An aspartate sat among the threonines and aliphatic side chains on the strands of the target, a DUF2190 domain-containing protein from Rhodobacterales, and the starting nanobody met it with a lysine from CDR3. All the structures and outcomes described here were computed, by modelling each complex and assessing its interface, and none was measured.

The target sequence: MTMFKTPYAKGLLTPPTPYVAGAEMVAIYTFAFTKAYSAATDIIELGPLPGGAKLTGATLIGDGLGALTADVGLMTGESGALADSEGSQRALTTALLFDAASVNDNESNATLGACLGIPAEIAARGIGATLSGNVAAGAAKTLTLLLRYTF

The starting nanobody: QVQLQQSGGGLVQAGGSLRLSCAASGRDFYIIYTGWFRQAPGKEREFVGGININDGETTYADSVRGRFTISRDDAKATVYLQMNSLKPEDTAVYYCATKVIIRRYGKYRLETIWGQGTQVTVSS

Co-folded model of the target and the binder:
């Protein structure tokens, strides 16, 4: 069982914040499959939706993953944490940006409804992904989430 | 449009070292990953190593692990492949390939851009 994290999910890098109110920002979270991913046990925390941020869009891009789908959305527990507040494995909540979206060498955009279903909150929230199948470690296999948001 | 310019390479004795460079230029792109590949005559192109630009994590093929090192200079948008303890079997044309996100027609797309290739020859 592995929870994979990007540096943004670990808190080692910070997504962009604006100098002026209302500016649209873009955060890009890329996970490279340098180790095998198991659909039975693994989850990927891609990075935070910053506290106070209001989503204006999201794009999910799979490359080298094959004919798989992904669920992408808010995770349980605090952004970047190893476990949820009760010490259990963190998981996706029902607040999804992508529900079984294709990651077969393609780009998908979140619906407006999915973005609106995730209101701004004071605390940063982790965005995670699960895949419909296993991914063997391999050269240049990636899953990328591009977030667009305002404050 | 993104372009990659490779440099370095050449002829070197076994046990020697070379450093290859892969410089990106252009506008309106986000680099997410750079990989190095090589192709010897009569063989299929093989992965040598790569770097995830988000976290700096590097990976290497077993055949080069411990001898080759990937690094980067973000100010120059350049990725390097340092090749040490070279062997005749490392002789090949080396390519860098960079995954970029570009905005086209209001949508974000992932493209892979390849460098032109550079010859590395290791004599025994």
């Amino acid at each position: 069982m592995t929870m994979f994290k990007t540096p943004y999910a670990k808190g080692l890098l910070t997504p962009p914040t604006p100098y002026v109110a209302g500016a649209e920002m873009v955060a890009i979270y890329t996970f490279a499959f340098t180790k095998a991913y198991s659909a039975a046990t693994d989850i990927i925390e891609l990075g935070p939706l910053p506290g106070g941020a209001k989503l204006t869009g999201a794009t999910l891009i799979g490359d080298g993953l094959g004919a798989l789908t992904a669920d992408v959305g808010l995770m349980t527990g605090e952004s970047g944490a190893l476990a949820d507040s009760e010490g259990s494995q963190r998981a996706l909540t029902t607040a999804l940006l992508f529900d079984a979206a294709s990651v077969n060498d393609n780009e998908s955009n979140a619906t407006l409804g999915a973005c609106l279903g995730i209101p701004a909150e004071i605390a940063a929230r982790g965005i995670g992904a699960t895949l419909s199948g296993n991914v063997a470690a391999g050269a240049a296999k990636t899953l990328t989430l591009l977030l667009r948001y305002t404050f | 449009q993104v372009q990659l310019q490779q440099s370095g390479g050449g002829l070197v004795q076994a046990g020697g070292s070379l450093r290859l460079s892969c410089a990106a230029s252009g506008r309106d792109f986000y680099i997410i990953y750079t990989g190095w590949f090589r192709q010897a005559p009569g063989k299929e192109r093989e992965f040598v190593g790569g770097i995830n630009i988000n976290d700096g994590e590097t990976t290497y093929a077993d055949s080069v692990r411990g001898r080759f090192t990937i690094s980067r200079d973000d100010a120059k948008a350049t990725v390097y492949l340092q090749m040490n303890s070279l062997k005749p079997e490392d002789t090949a044309v080396y390519y860098c390939a960079t995954k970029v996100i570009i905005r086209r027609y209001g949508k974000y797309r992932l493209e892979t851009i390849w460098g032109q290739g550079t010859q590395v020859t290791v004599s025994s």

Residues are numbered sequentially along each chain, with no antibody scheme. Each mutant was built on, and compared with, the best design so far, called the parent.

The first swap was Y108W, in CDR3, where the binder's Tyr108 lay against Leu146 and Arg148 of the target. With Y108W, the nanobody was predicted to rank below the parent as a binder. The mutant could not be placed reliably on the target, so there were no new contacts to read. Perhaps the larger indole fitted poorly where the tyrosine ring had rested.

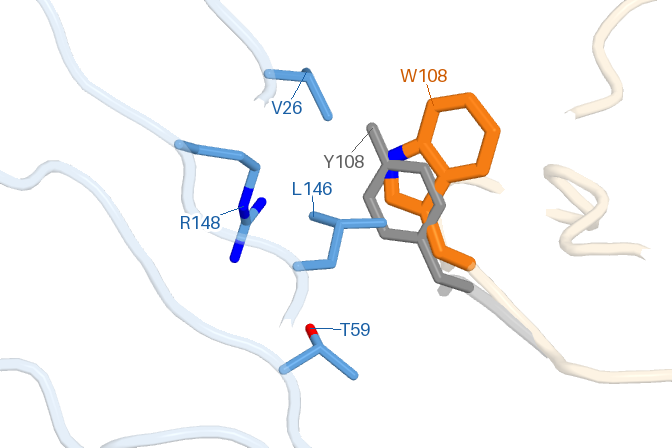
Y108W beside target Val26, Thr59, Leu146 and Arg148, with the old side chain in gray, the new one in orange and target residues in blue. Dashes in these pictures mark polar contacts in a single prediction; the description keeps to bonds found in a majority of the models.

N54F + E57H + T59Q reworked CDR2. The binder's Asn54 had rested on target Thr30, hydrogen bonding to its backbone and side chain, while Glu57 and Thr59 both touched target Thr34, the glutamate through a hydrogen bond as well. Taken together, these swaps greatly worsened modelled binding. No dependable pose emerged. Losing polar groups matched to the target's threonines was a plausible cause, though no single swap could be blamed.

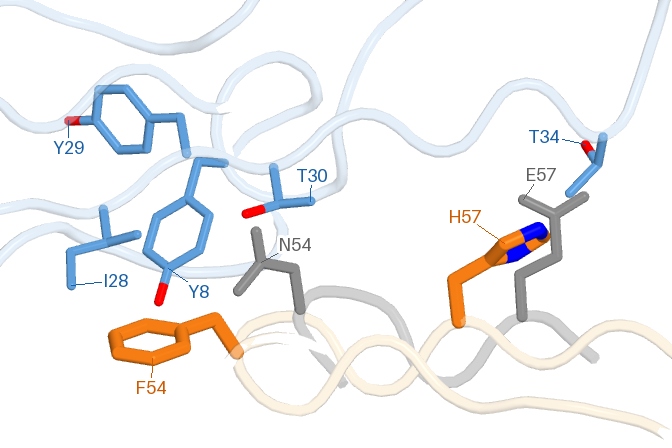
N54F and E57H, shown with target Tyr8, Ile28, Tyr29, Thr30 and Thr34.

I32T changed a CDR1 isoleucine that also leaned on target Thr30. The predicted affinity of this mutant trailed the parent's by a wide margin, and its position on the target was uncertain. Threonine keeps the branching of isoleucine but is smaller and more polar, so the site probably depended on that nonpolar bulk.

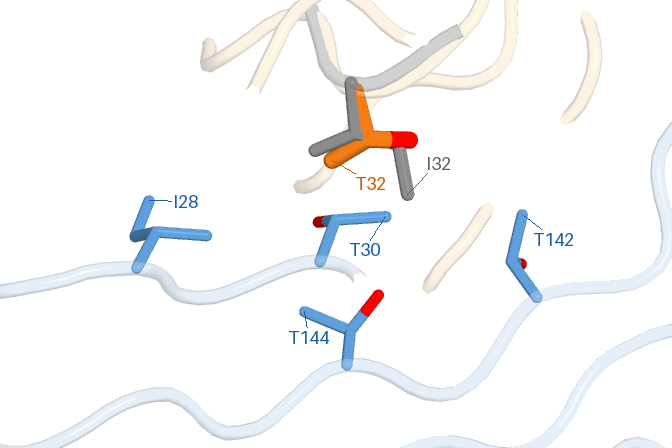
I32T among target Ile28, Thr30, Thr142 and Thr144.

D55N took the charge off CDR2's Asp55, which sat against Pro7 in a helix of the target. In short, the prediction was weaker binding. The complex was too uncertain to inspect, and the old contact with proline did not explain why so similar a side chain should do worse.

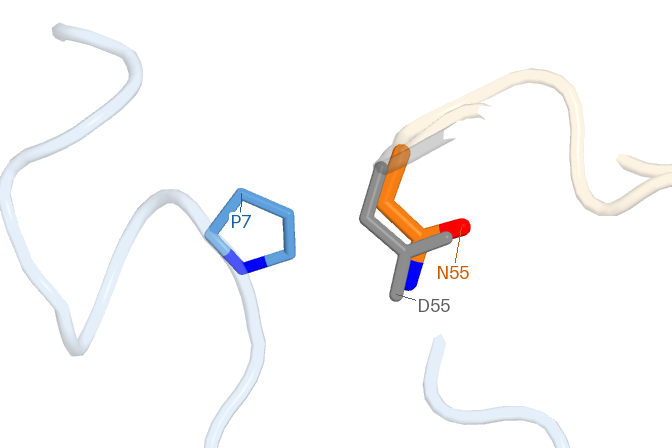
D55N next to target Pro7.

I32F + D55G + Y108I altered every CDR at once. In the parent, Ile32 touched target Thr30, Asp55 touched Pro7, and Tyr108 covered Leu146 and Arg148. With these swaps, the nanobody ranked far below the parent in predicted binding. It found no convincing placement. A ring at position 32 might have crowded the strand, or the loss of one at 108 might have left a gap, but the effects could not be separated.

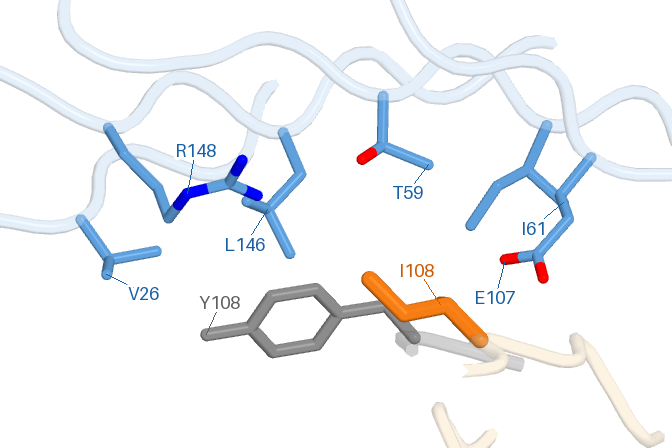
Y108I with target Val26, Thr59, Ile61, Glu107, Leu146 and Arg148.

Next came D55L, which put a hydrophobic side chain in place of the aspartate beside target Pro7. This swap sharply weakened computed binding and left no trustworthy pose. Leucine might seem a natural partner for a proline ring, but the result suggested that a greasier residue did not suit this part of the loop.

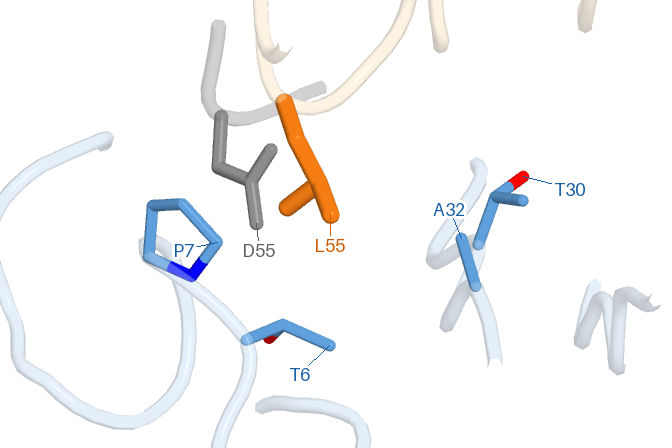
D55L with target Thr6, Pro7, Thr30 and Ala32.

Y33W enlarged the CDR1 aromatic that rested on Ala140, in a loop of the target. The affinity predicted for Y33W far exceeded that of the parent, and this mutant became the new parent. Trp33 spread over both Ala139 and Ala140 and hydrogen bonded to the backbone of Ala139, while the binder's Lys99 gave up its packing against Ala140. Alanines leave the main chain accessible, so the gain probably came from a broad ring that could lie close and offer its NH to a carbonyl.

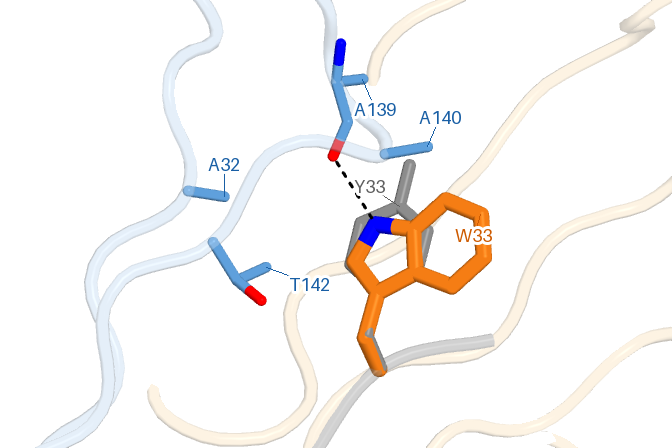
Y33W with target Ala32, Ala139, Ala140 and Thr142.

W33L + N52D + Y105D replaced that tryptophan on the alanine loop, along with CDR2's Asn52, which in this parent touched target Ala32 and hydrogen bonded to the Thr30 backbone. Tyr105, in CDR3, had no consistent partner. The short version was much worse predicted binding. No reliable complex was obtained. Leucine could supply neither the indole's surface nor its hydrogen bond, which may have mattered, but the added negative charges could also have contributed.

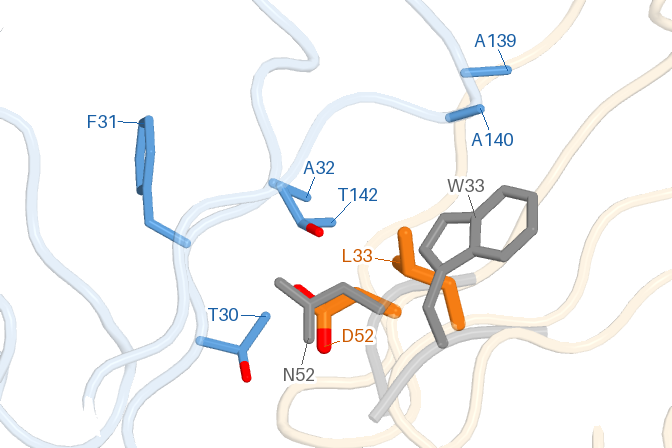
W33L and N52D with target Thr30, Phe31, Ala32, Ala139, Ala140 and Thr142.

I53W changed a CDR2 residue that made no lasting contact with the target, although it lay between Asn52 and Asn54, which both did. With I53W, the nanobody was expected to rank above the parent as a binder, and the swap was carried forward with Y33W. Trp53 made no lasting contact either, so the interface did not explain the gain. An effect on the shape of the loop was one possibility.

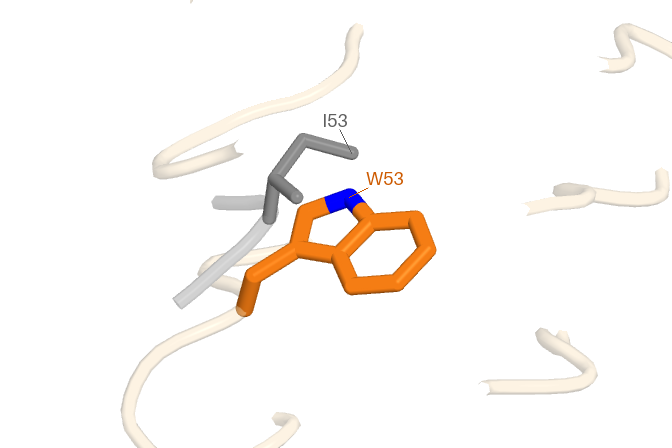
I53W, with no target residue near enough to be drawn.

Y30L + E57N + Y108D replaced the binder's Tyr30, which lay on target Ile28 from CDR1, its Glu57, hydrogen bonded to target Thr34, and its Tyr108, over Leu146 and Arg148. This combination made modelled binding far worse, and the mutant had no well-defined pose. Any attraction between the new aspartate and Arg148 evidently did not make up for the rest. The lost aromatic surfaces and the shorter reach at position 57 were all candidates for the damage.

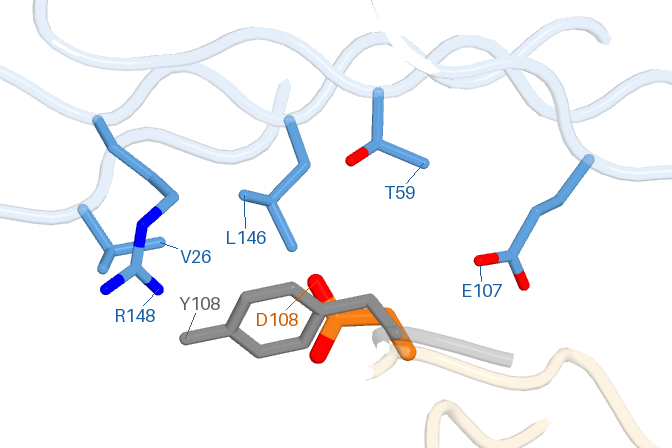
Y108D with target Val26, Thr59, Glu107, Leu146 and Arg148.

In T34S + D55G + E111Y, only the binder's Asp55 had a regular partner, target Pro7. Its own Thr34, in CDR1, and Glu111, in CDR3, had none. The computed affinity of this mutant exceeded the parent's, and all three swaps were kept. Ser34 and Tyr111 still made no steady contact, and Gly55 only grazed target Pro7 and Leu13. Glycine may have eased the turn of CDR2, but it had also been part of an earlier losing combination and was never tested alone, so the credit belonged to the set.

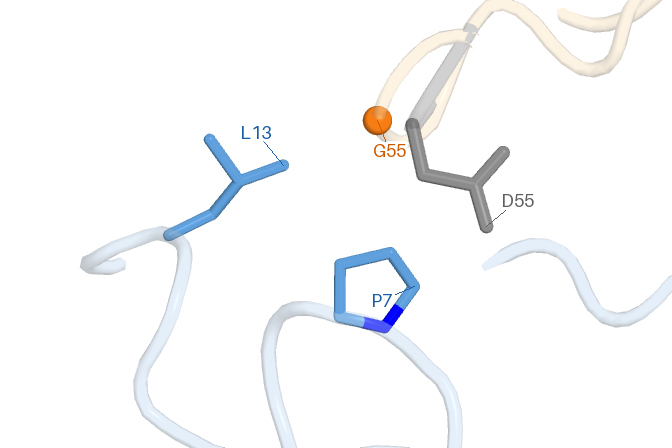
D55G near target Pro7 and Leu13.

G55V put a branched side chain where that glycine skimmed target Pro7 and Leu13. In brief, binding was predicted to be worse, and the glycine stayed. Val55 did settle against Pro7, Tyr8 and Leu13. However, the binder's Ile32 came away from target Thr30, and its Asn54 lost both the contact with Tyr8 and a hydrogen bond to the Ile28 backbone. The new packing seemed to come at the expense of the neighbours' hold on the strand.

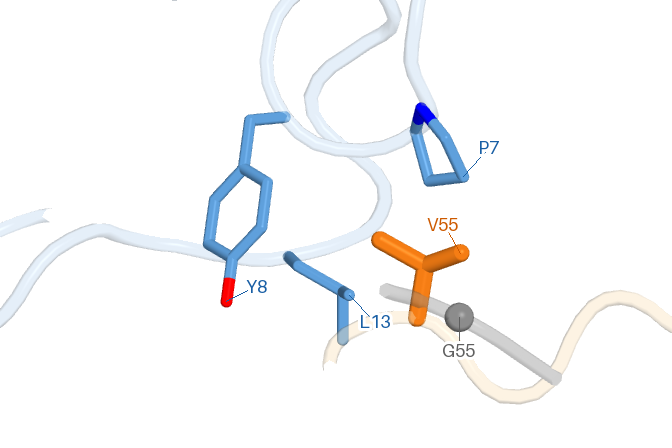
G55V with target Pro7, Tyr8 and Leu13.

K107R exchanged one positive side chain for another at a CDR3 position with no persistent target contact. With K107R, the nanobody ranked about level with the parent in predicted binding, and the swap was not kept. The arginine just brushed the target's Glu107 and Asn109, presumably too lightly for the opposite charges to add much.

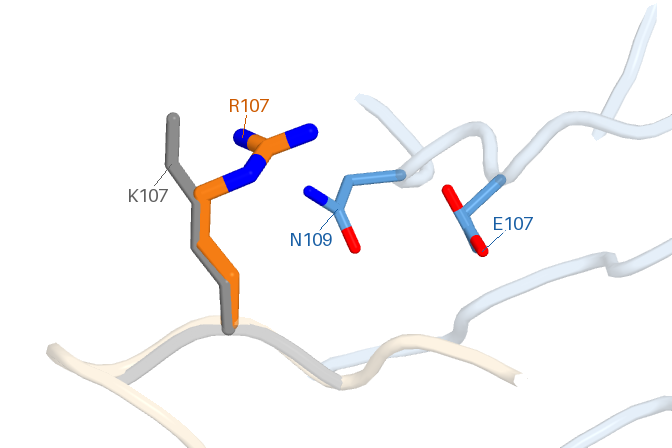
K107R near the target's Glu107 and Asn109.

N52S shortened the CDR2 asparagine that hydrogen bonded to the backbone of target Thr30. This swap cut predicted binding severely. Ser52 made only glancing contact with Thr30, and the hydrogen bond was gone. Serine is polar too, but its hydroxyl probably could not span the distance that the amide had.

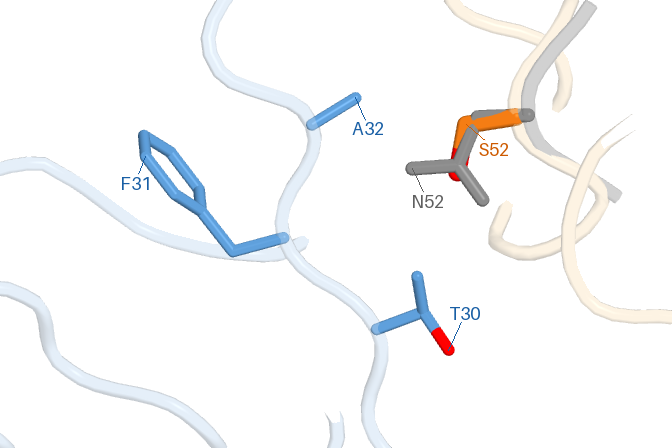
N52S with target Thr30, Phe31 and Ala32.

G55I again replaced the glycine that lightly touched target Pro7 and Leu13. The affinity expected of this mutant fell short of the parent's. Ile55 found no stable contact, and although the binder's Arg103 no longer sat near the like-charged target Arg148, that brought no net benefit. The contacts left the loss unexplained, but it agreed with the poor showing of leucine and valine at this position.

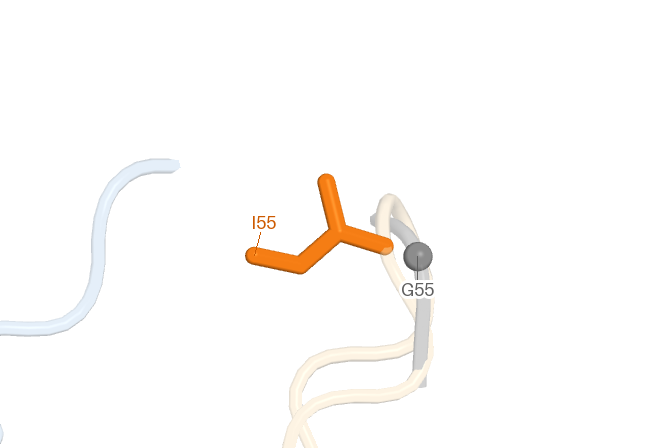
G55I, with the old binder laid onto the new pose and no target residue near enough to be drawn.

The best design overall carried Y33W + T34S + I53W + D55G + E111Y. It was predicted to bind far better than the starting nanobody, and its interface was modelled with confidence.

Its sequence: QVQLQQSGGGLVQAGGSLRLSCAASGRDFYIIWSGWFRQAPGKEREFVGGINWNGGETTYADSVRGRFTISRDDAKATVYLQMNSLKPEDTAVYYCATKVIIRRYGKYRLYTIWGQGTQVTVSS

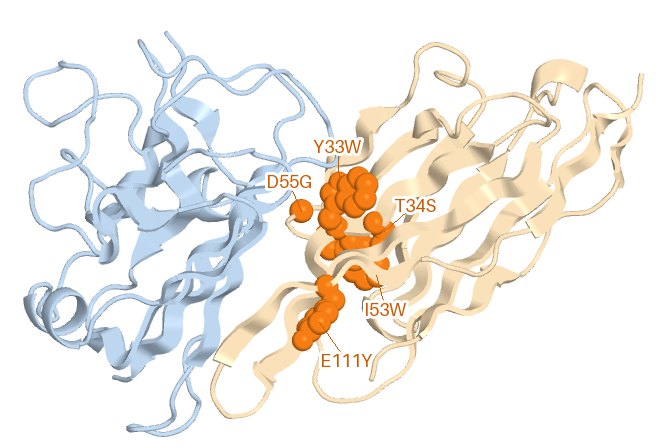
The whole final complex, with the target in pale blue, the binder in pale orange and the side chains that differ from the start as orange spheres.

Against this target, the predictions favored a tryptophan at binder position 33, covering target Ala139 and Ala140 and bonding to the loop backbone. Along the target strand from Ile28 to Thr30, they favored a nonpolar Ile32 and an amide with the reach of Asn52, accompanied by Asn54 and Tyr30, which were changed only in combinations. Over target Leu146 and Arg148, tyrosine at 108 fared better than tryptophan. Other CDR3 contacts were present but never tested: Lys99 and Arg109 formed salt bridges with target Asp63 and Glu107, respectively, and Ile101 and Leu110 lay on Ile61.

The predictions also favored Trp53, and Gly55 together with Ser34 and Tyr111, for reasons the contacts did not reveal. They argued against shortening Asn52, making position 32 smaller and polar, or putting asparagine or an aliphatic side chain such as valine, leucine or isoleucine at 55, even where it gained packing of its own.